The target is the NinB protein from Alcaligenaceae.

Target sequence: MDKRRIRVTPATRQMLVQAILTAPDGHYVAIQEPNRSLNQNAKLHALCGDIAAQMKWMGRQLGVEDWKRLLVDSWMRETNRMQLVPSLDGKGVVALGQQTRALGVKDMADLIESIQAFGAMNSVQWSDEPHIPGWVQQ

Starting minibinder sequence: MSLKEKLKKAFRVLLKHKAAYRGMGDDFDEVYFSGDSELTKRLIEKLKRYKRYLANMPEVARLIEEAIEILEQ

The two are predicted to dock like this:
Amino acid sequence: MDKRRIRVTPATRQMLVQAILTAPDGHYVAIQEPNRSLNQNAKLHALCGDIAAQMKWMGRQLGVEDWKRLLVDSWMRETNRMQLVPSLDGKGVVALGQQTRALGVKDMADLIESIQAFGAMNSVQWSDEPHIPGWVQQ
Amino acid sequence: MSLKEKLKKAFRVLLKHKAAYRGMGDDFDEVYFSGDSELTKRLIEKLKRYKRYLANMPEVARLIEEAIEILEQ
Repeated sequence: MDKRRIRVTPATRQMLVQAILTAPDGHYVAIQEPNRSLNQNAKLHALCGDIAAQMKWMGRQLGVEDWKRLLVDSWMRETNRMQLVPSLDGKGVVALGQQTRALGVKDMADLIESIQAFGAMNSVQWSDEPHIPGWVQQ
Repeated sequence: MSLKEKLKKAFRVLLKHKAAYRGMGDDFDEVYFSGDSELTKRLIEKLKRYKRYLANMPEVARLIEEAIEILEQ
């Protein structure tokens, strides 16, 4: 039987308890936090989409993926993560890119924060409304 | 001052500018309802990182610093 991954919810909780009680001896059970990197990727894409809809770069309209590349490049340079190597002809410098899916949760959070700050400095209007906790007004 | 009171005061400071409080509400909620000291540390670190990225907006950076100071009391 392949490894099973089931989200713990009120609807699944009792079934999960029974699965543990009937599991063969020697099997492993892991309980872990939800995959935050999938939620972070969606947030990154949404922020880049808002930037792409509202900004031009040097007079050019860029798509979401191009803006993502520019913003990731900027973040890597600012945080000393950029790997610069000579071009093959030796006359220039090439930045070796890093895929955002290779970033850990902490690095992705930092990247997202840098992009939010960039948009703020450029008066980008984010498509989501920011959450204001209800308890703040009490 | 209790943690919940610190969180209320800190978030009210951030409310003075949308750029200061954007992206903070869910993290503040998580700390408020859990009371978890590790999550509180992560929130403070998030605020410090965001403040650094907003160095070119000193009014907003000051609001974030004020919120940090409240939380670290």

All structures and outcomes described here are computed predictions, not experimental measurements.

## Trial 1: D26E+S34T

Both replacements lie in the binder's second helix, where D26 only grazes the target's H131 and S34 makes no lasting contact. The variant ranks better and becomes the running best.

E26 now rests against H131, while T34 stays out of contact. Elsewhere, binder R22 reaches target Q116, and binder N56 reaches target M121. Glutamate's extra methylene probably helps close the gap to H131, though threonine may also contribute.

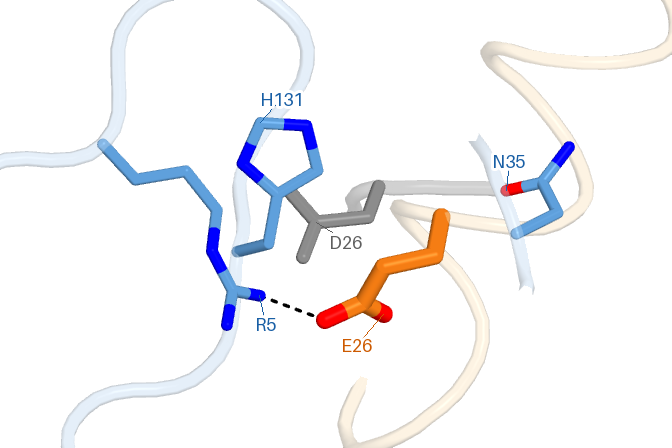
D26E beside target R5, N35 and H131, with the old side chain in gray, the new one in orange and target residues in blue. In every panel, a dashed line is a polar contact in that particular model; the discussion ignores those that don't recur across predictions.

## Trial 2: D29I

D29, in helix 2, hydrogen-bonds to the target's H131 and W135 and touches its P133. With isoleucine here, the design ranks far worse, and the model cannot place it reliably on the target. Isoleucine's side chain forms no hydrogen bonds, which suggests that those of aspartate help hold this target loop in position.

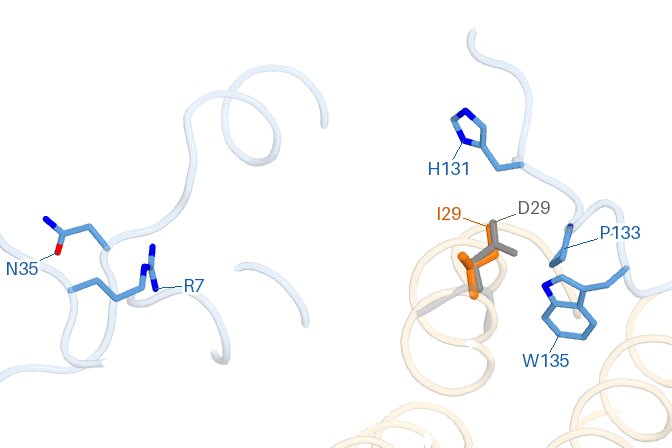
D29I with target R7, N35, H131, P133 and W135.

## Trial 3: N56K

N56 sits in the loop after the binder's third helix, against the target's M121. The lysine variant is predicted to bind more tightly and is carried forward.

K56 touches the same methionine. Its longer hydrocarbon stem may cover that nonpolar side chain better, although no new partner appears to explain the gain.

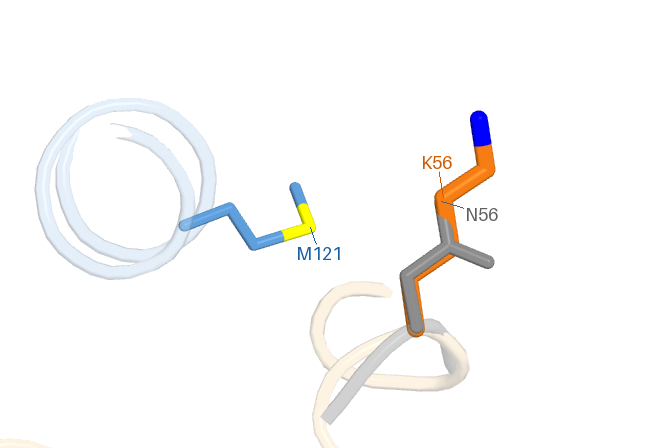
N56K next to target M121.

## Trial 4: F28L

F28, in helix 2, lies against the target's W135. On replacement with leucine, the modelled interface deteriorates sharply.

L28 still reaches W135, but binder R12 no longer leans on target V136, and binder K18 loses target E129 and P130. A broad aromatic ring probably seats the tryptophan and its loop in a way the smaller leucine cannot.

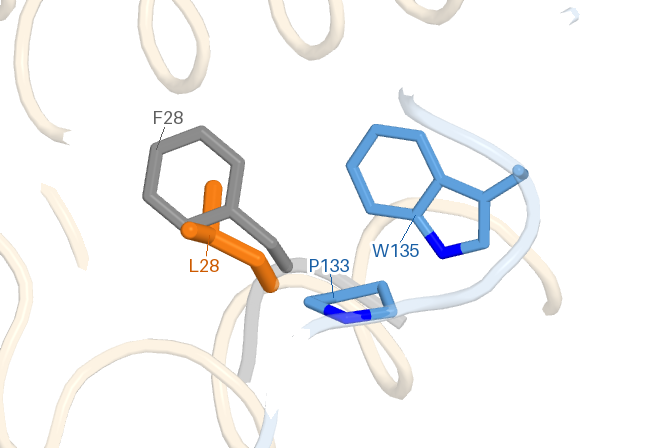
F28L with target P133 and W135.

## Trial 5: G25W

G25, early in helix 2, just brushes the target's H131 and P133. Tryptophan makes the design much less likely to bind, by the model.

W25 contacts target P130 and H131, and binder D29 gains a salt bridge to target R7. However, H131 loses its hydrogen bond with D29 and its contact with binder E26, while binder F11 parts from target I132. The bulky ring seems to displace the target loop, so added contacts come at the cost of more useful ones.

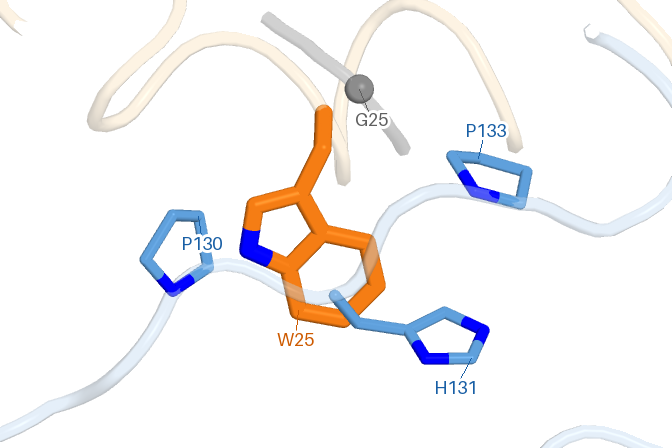
G25W beside target P130, H131 and P133.

## Trial 6: Y32F

Y32 is another helix 2 residue touching the target's W135. Removing its hydroxyl leaves the ranking about the same, and the running best keeps tyrosine.

F32 maintains the contact, and binder Y50 picks up target Q116. The hydroxyl appears to add little.

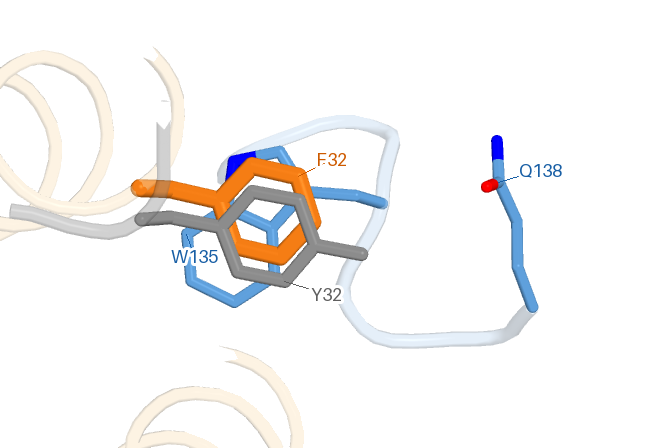
Y32F with target W135 and Q138.

## Trial 7: Y32Q

The same tyrosine beside target W135 now gives way to a flexible, polar amide. Predicted binding hardly changes, and the replacement is not kept.

Q32 touches W135 and hydrogen-bonds to target R4. Binder E26 gains a salt bridge to target R5, and binder K8 meets target V136, while binder R12 and F33 lose their packing against V136 and W135, respectively. These shifts may cancel out, but an aromatic ring seems unnecessary at position 32.

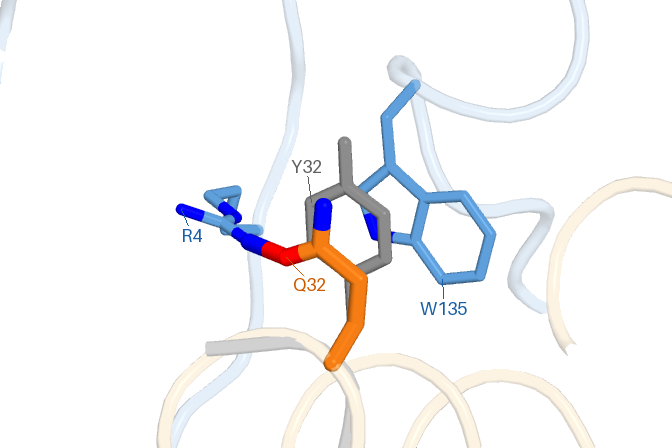
Y32Q with target R4 and W135, the old binder superimposed on the new pose.

## Trial 8: Y53R+M57N

Y53, in helix 3, hydrogen-bonds to the target's W75 and D110 and nestles against its D110, E113 and S114. M57, in the following binder loop, covers target A120 and M121. The double replacement ranks worse.

R53 forms salt bridges with target E78, D110 and E113, bonds to the D110 backbone, and touches S114 and A117. N57 bonds to the backbone of A120, and binder K56 loses M121. The charge pairs apparently fail to make up for the lost ring and nonpolar packing, although the two replacements cannot be judged separately.

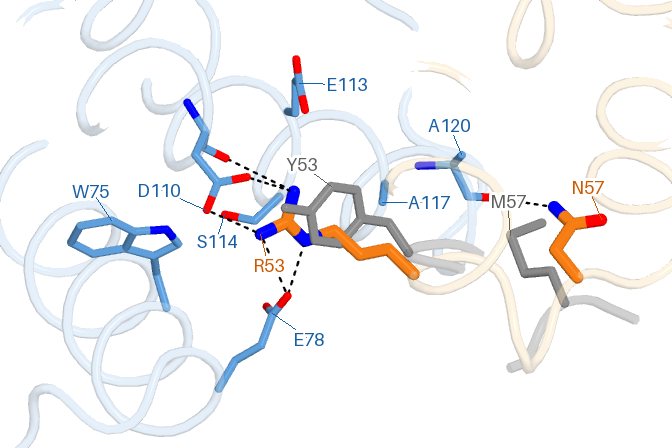
Y53R+M57N among target W75, E78, D110, E113, S114, A117 and A120.

## Trial 9: K46R

K46, in helix 3, rests against the target's E113. Arginine ranks about level with it, so lysine stays.

R46 adds a salt bridge to E113 but also approaches the target's positively charged R36. Attraction and repulsion plausibly offset each other.

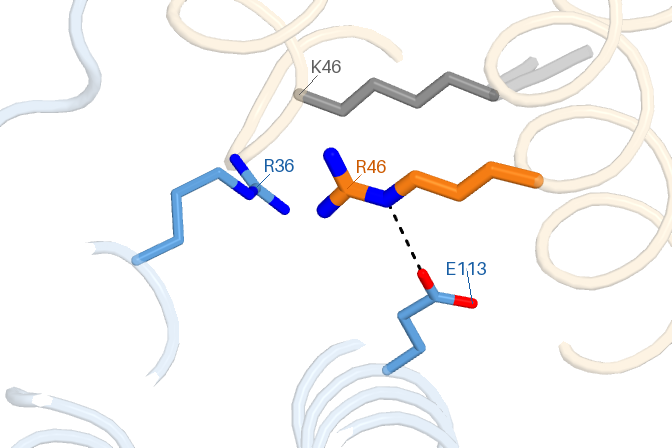
K46R with target R36 and E113.

## Trial 10: L7W+Y53L

L7, in helix 1, touches the target's W135, while binder Y53 links target W75 and D110 through hydrogen bonds. This variant is predicted to bind far more weakly.

W7 still meets W135. L53 touches target E113 and A117 but has none of tyrosine's hydrogen bonds. Binder R49 gains a bond to target S114, while binder K18 and R22 lose target P130, and K18 also loses target E129. Removing tyrosine is a plausible cause, but crowding by W7 could matter too.

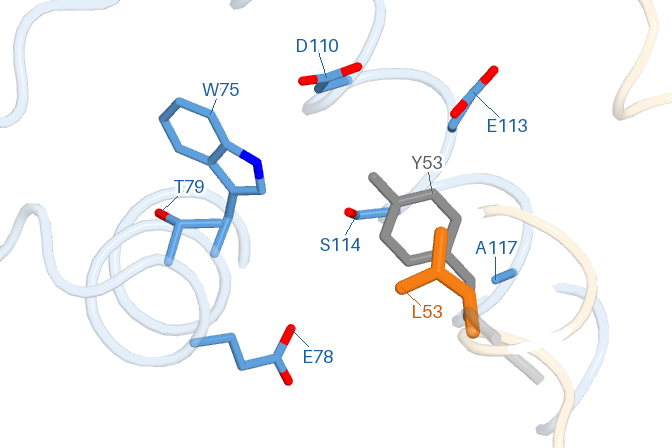
Y53L with target W75, E78, T79, D110, E113, S114 and A117.

## Trial 11: Y53I

Here Y53, the partner of target W75 and D110, is replaced on its own. The design ranks far worse, and no dependable bound arrangement emerges. Isoleucine is nonpolar and shorter than tyrosine, so this site probably needs the ring's reach, its hydrogen-bonding tip, or both.

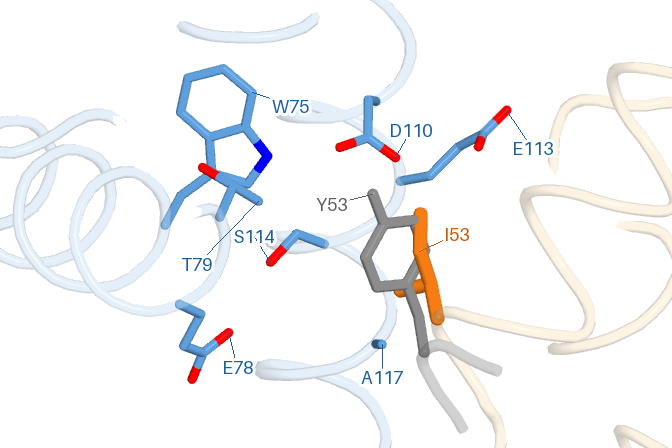
Y53I with target W75, E78, T79, D110, E113, S114 and A117.

## Trial 12: Y50R

In the running best, Y50 of helix 3 lies against the target's E113 and A117. With arginine, the modelled interface improves, and this variant becomes the running best.

R50 both touches E113 and forms a salt bridge with it. Neighbouring binder R49 gives up its own bridge to E113 and settles against target D110, and binder K18 loses its bridge to target E129. A further positive charge likely suits this acidic stretch of helix, letting the arginines each pair with a different carboxylate.

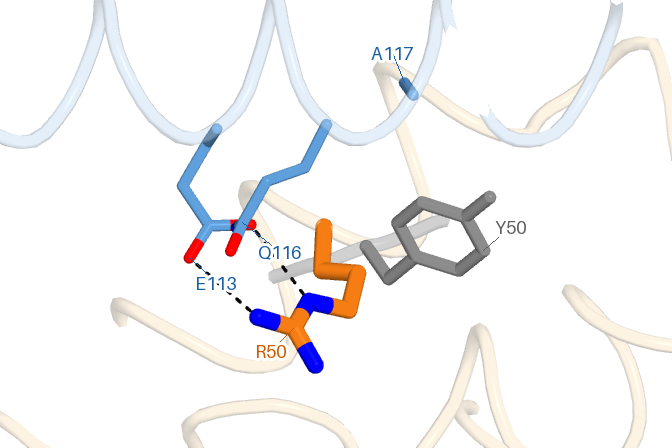
Y50R beside target E113, Q116 and A117.

## Trial 13: F28I+Y53I

Isoleucine replaces both F28, which contacts target W135, and Y53, which bonds to target W75 and D110. By the model, binding becomes much less likely.

I28 still touches W135, I53 reaches only target A117, and binder R22 gains target Q116. Y53I was very damaging alone and could account for the result, though the leucine trial suggests that losing the ring at 28 also costs something.

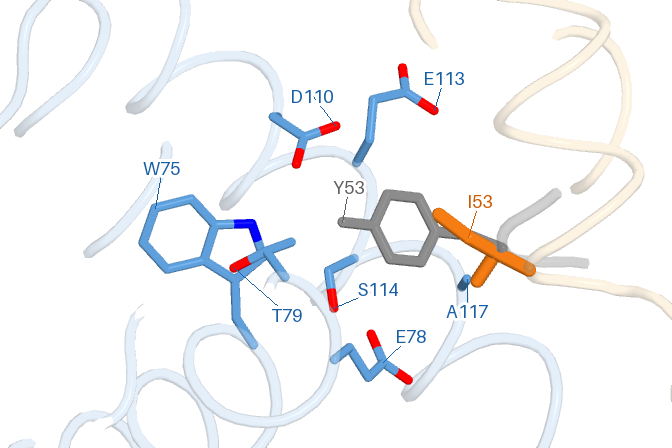
Y53I from the double replacement, with target W75, E78, T79, D110, E113, S114 and A117.

## Trial 14: Y21A+E30Y

Y21, in the loop after helix 1, touches the target's P130 and I132, whereas E30 in helix 2 has no regular partner. The pair ranks about the same as the running best and is not adopted.

A21 falls out of contact, while Y30 finds target E33 and P34. Binder K18 and R22 gain hydrogen bonds to target Q125 and Q116, respectively, and R22 loses its bond to the backbone of target D128. Either the gains balance the losses, or neither position matters much.

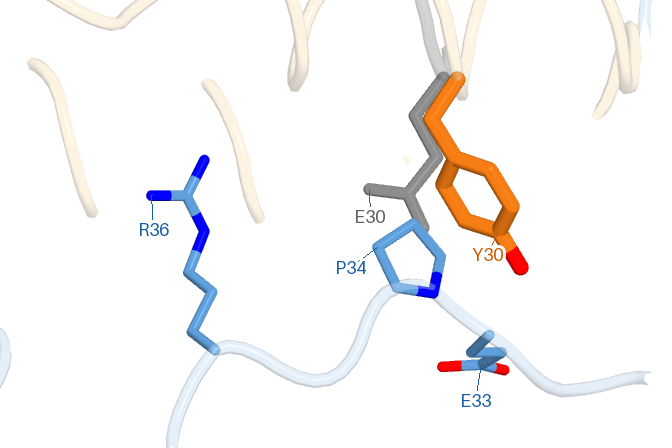
E30Y near target E33, P34 and R36.

## Trial 15: F33E+R50Y

Binder F33, in helix 2, touches target W135, and binder R50 pairs with target E113. Predicted binding is weaker with the two replacements.

The binder's new E33 scarcely reaches W135, and Y50 returns to target E113 and A117 without a salt bridge. Binder K18, R22 and Y53 gain contacts with target E129, Q116 and E78, respectively. Undoing the favorable Y50R probably explains at least part of the decline, leaving the effect of F33E uncertain.

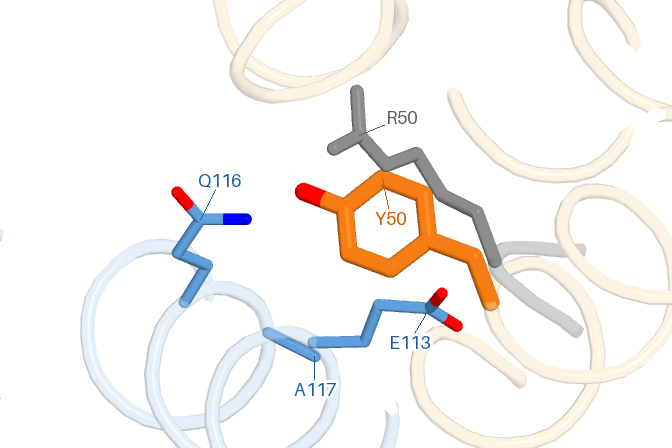
R50Y with target E113, Q116 and A117.

## Trial 16: R12K

R12, in helix 1, leans on the target's V136 and hydrogen-bonds to the backbone of its V136 and Q138. Lysine makes little difference to the ranking, and arginine is retained.

K12 keeps the V136 contact without the hydrogen bonds. Those bonds may be worth little because they involve the end of the target chain, which is probably mobile and exposed to water.

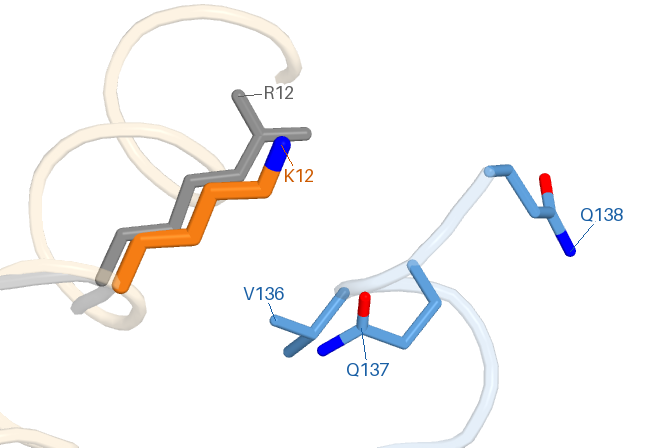
R12K beside target V136, Q137 and Q138.

## Trial 17: Y32A

This replacement trims Y32, which flanks target W135, to a methyl group. The modelled interface is about as good as before, and the running best stands.

A32 still touches W135, although binder F33 no longer does. Binder K8, E26 and D29 gain contacts with target V136, R5 and R4, respectively. With phenylalanine, glutamine and alanine all tolerated, side-chain size seems to matter little here.

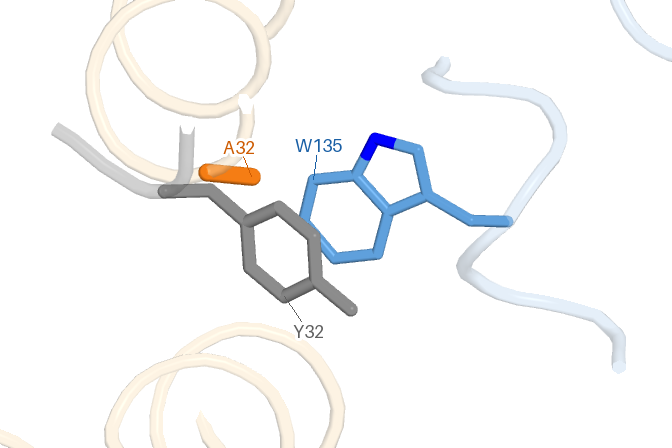
Y32A next to target W135.

## The resulting design

The overall best is the trial 12 design, carrying D26E+S34T+Y50R+N56K. It ranks far better than the start, and its interface is predicted with confidence.

Final sequence: MSLKEKLKKAFRVLLKHKAAYRGMGEDFDEVYFTGDSELTKRLIEKLKRRKRYLAKMPEVARLIEEAIEILEQ

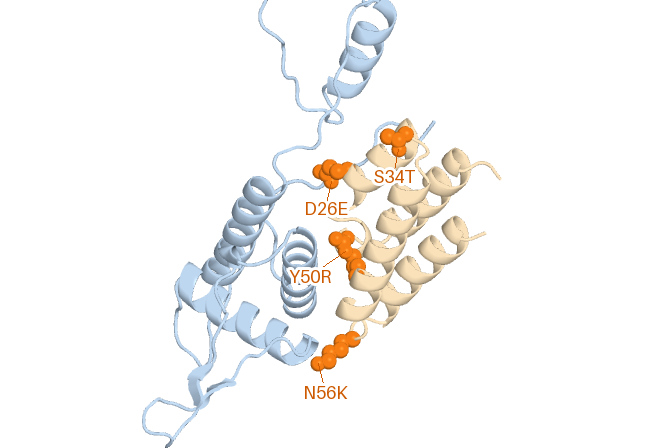
The whole final complex, with the target in pale blue, the binder in pale orange and the side chains that differ from the start as orange spheres.

## What this target wants from a binder

The predictions favor a binder that grips two regions. At the target loop from P130 to V136, they favor an aromatic F28 against W135 and a hydrogen-bonding D29 facing H131 and W135, with nonpolar L7, F11 and L15 alongside. Glutamate at binder position 26 is favored at least in combination with T34.

At the target helix from D110 to M121, they favor tyrosine at binder position 53, bonding to D110 and nearby W75, and arginine at 50, pairing with E113. Binder R49 and R52 add salt bridges to D110, while the long side chains of K56 and M57 cover M121.

Binder position 32 is permissive, and 12 and 46 accept either lysine or arginine. The predictions argue against great bulk at 25, and against putting branched aliphatic side chains in place of F28, D29 or Y53.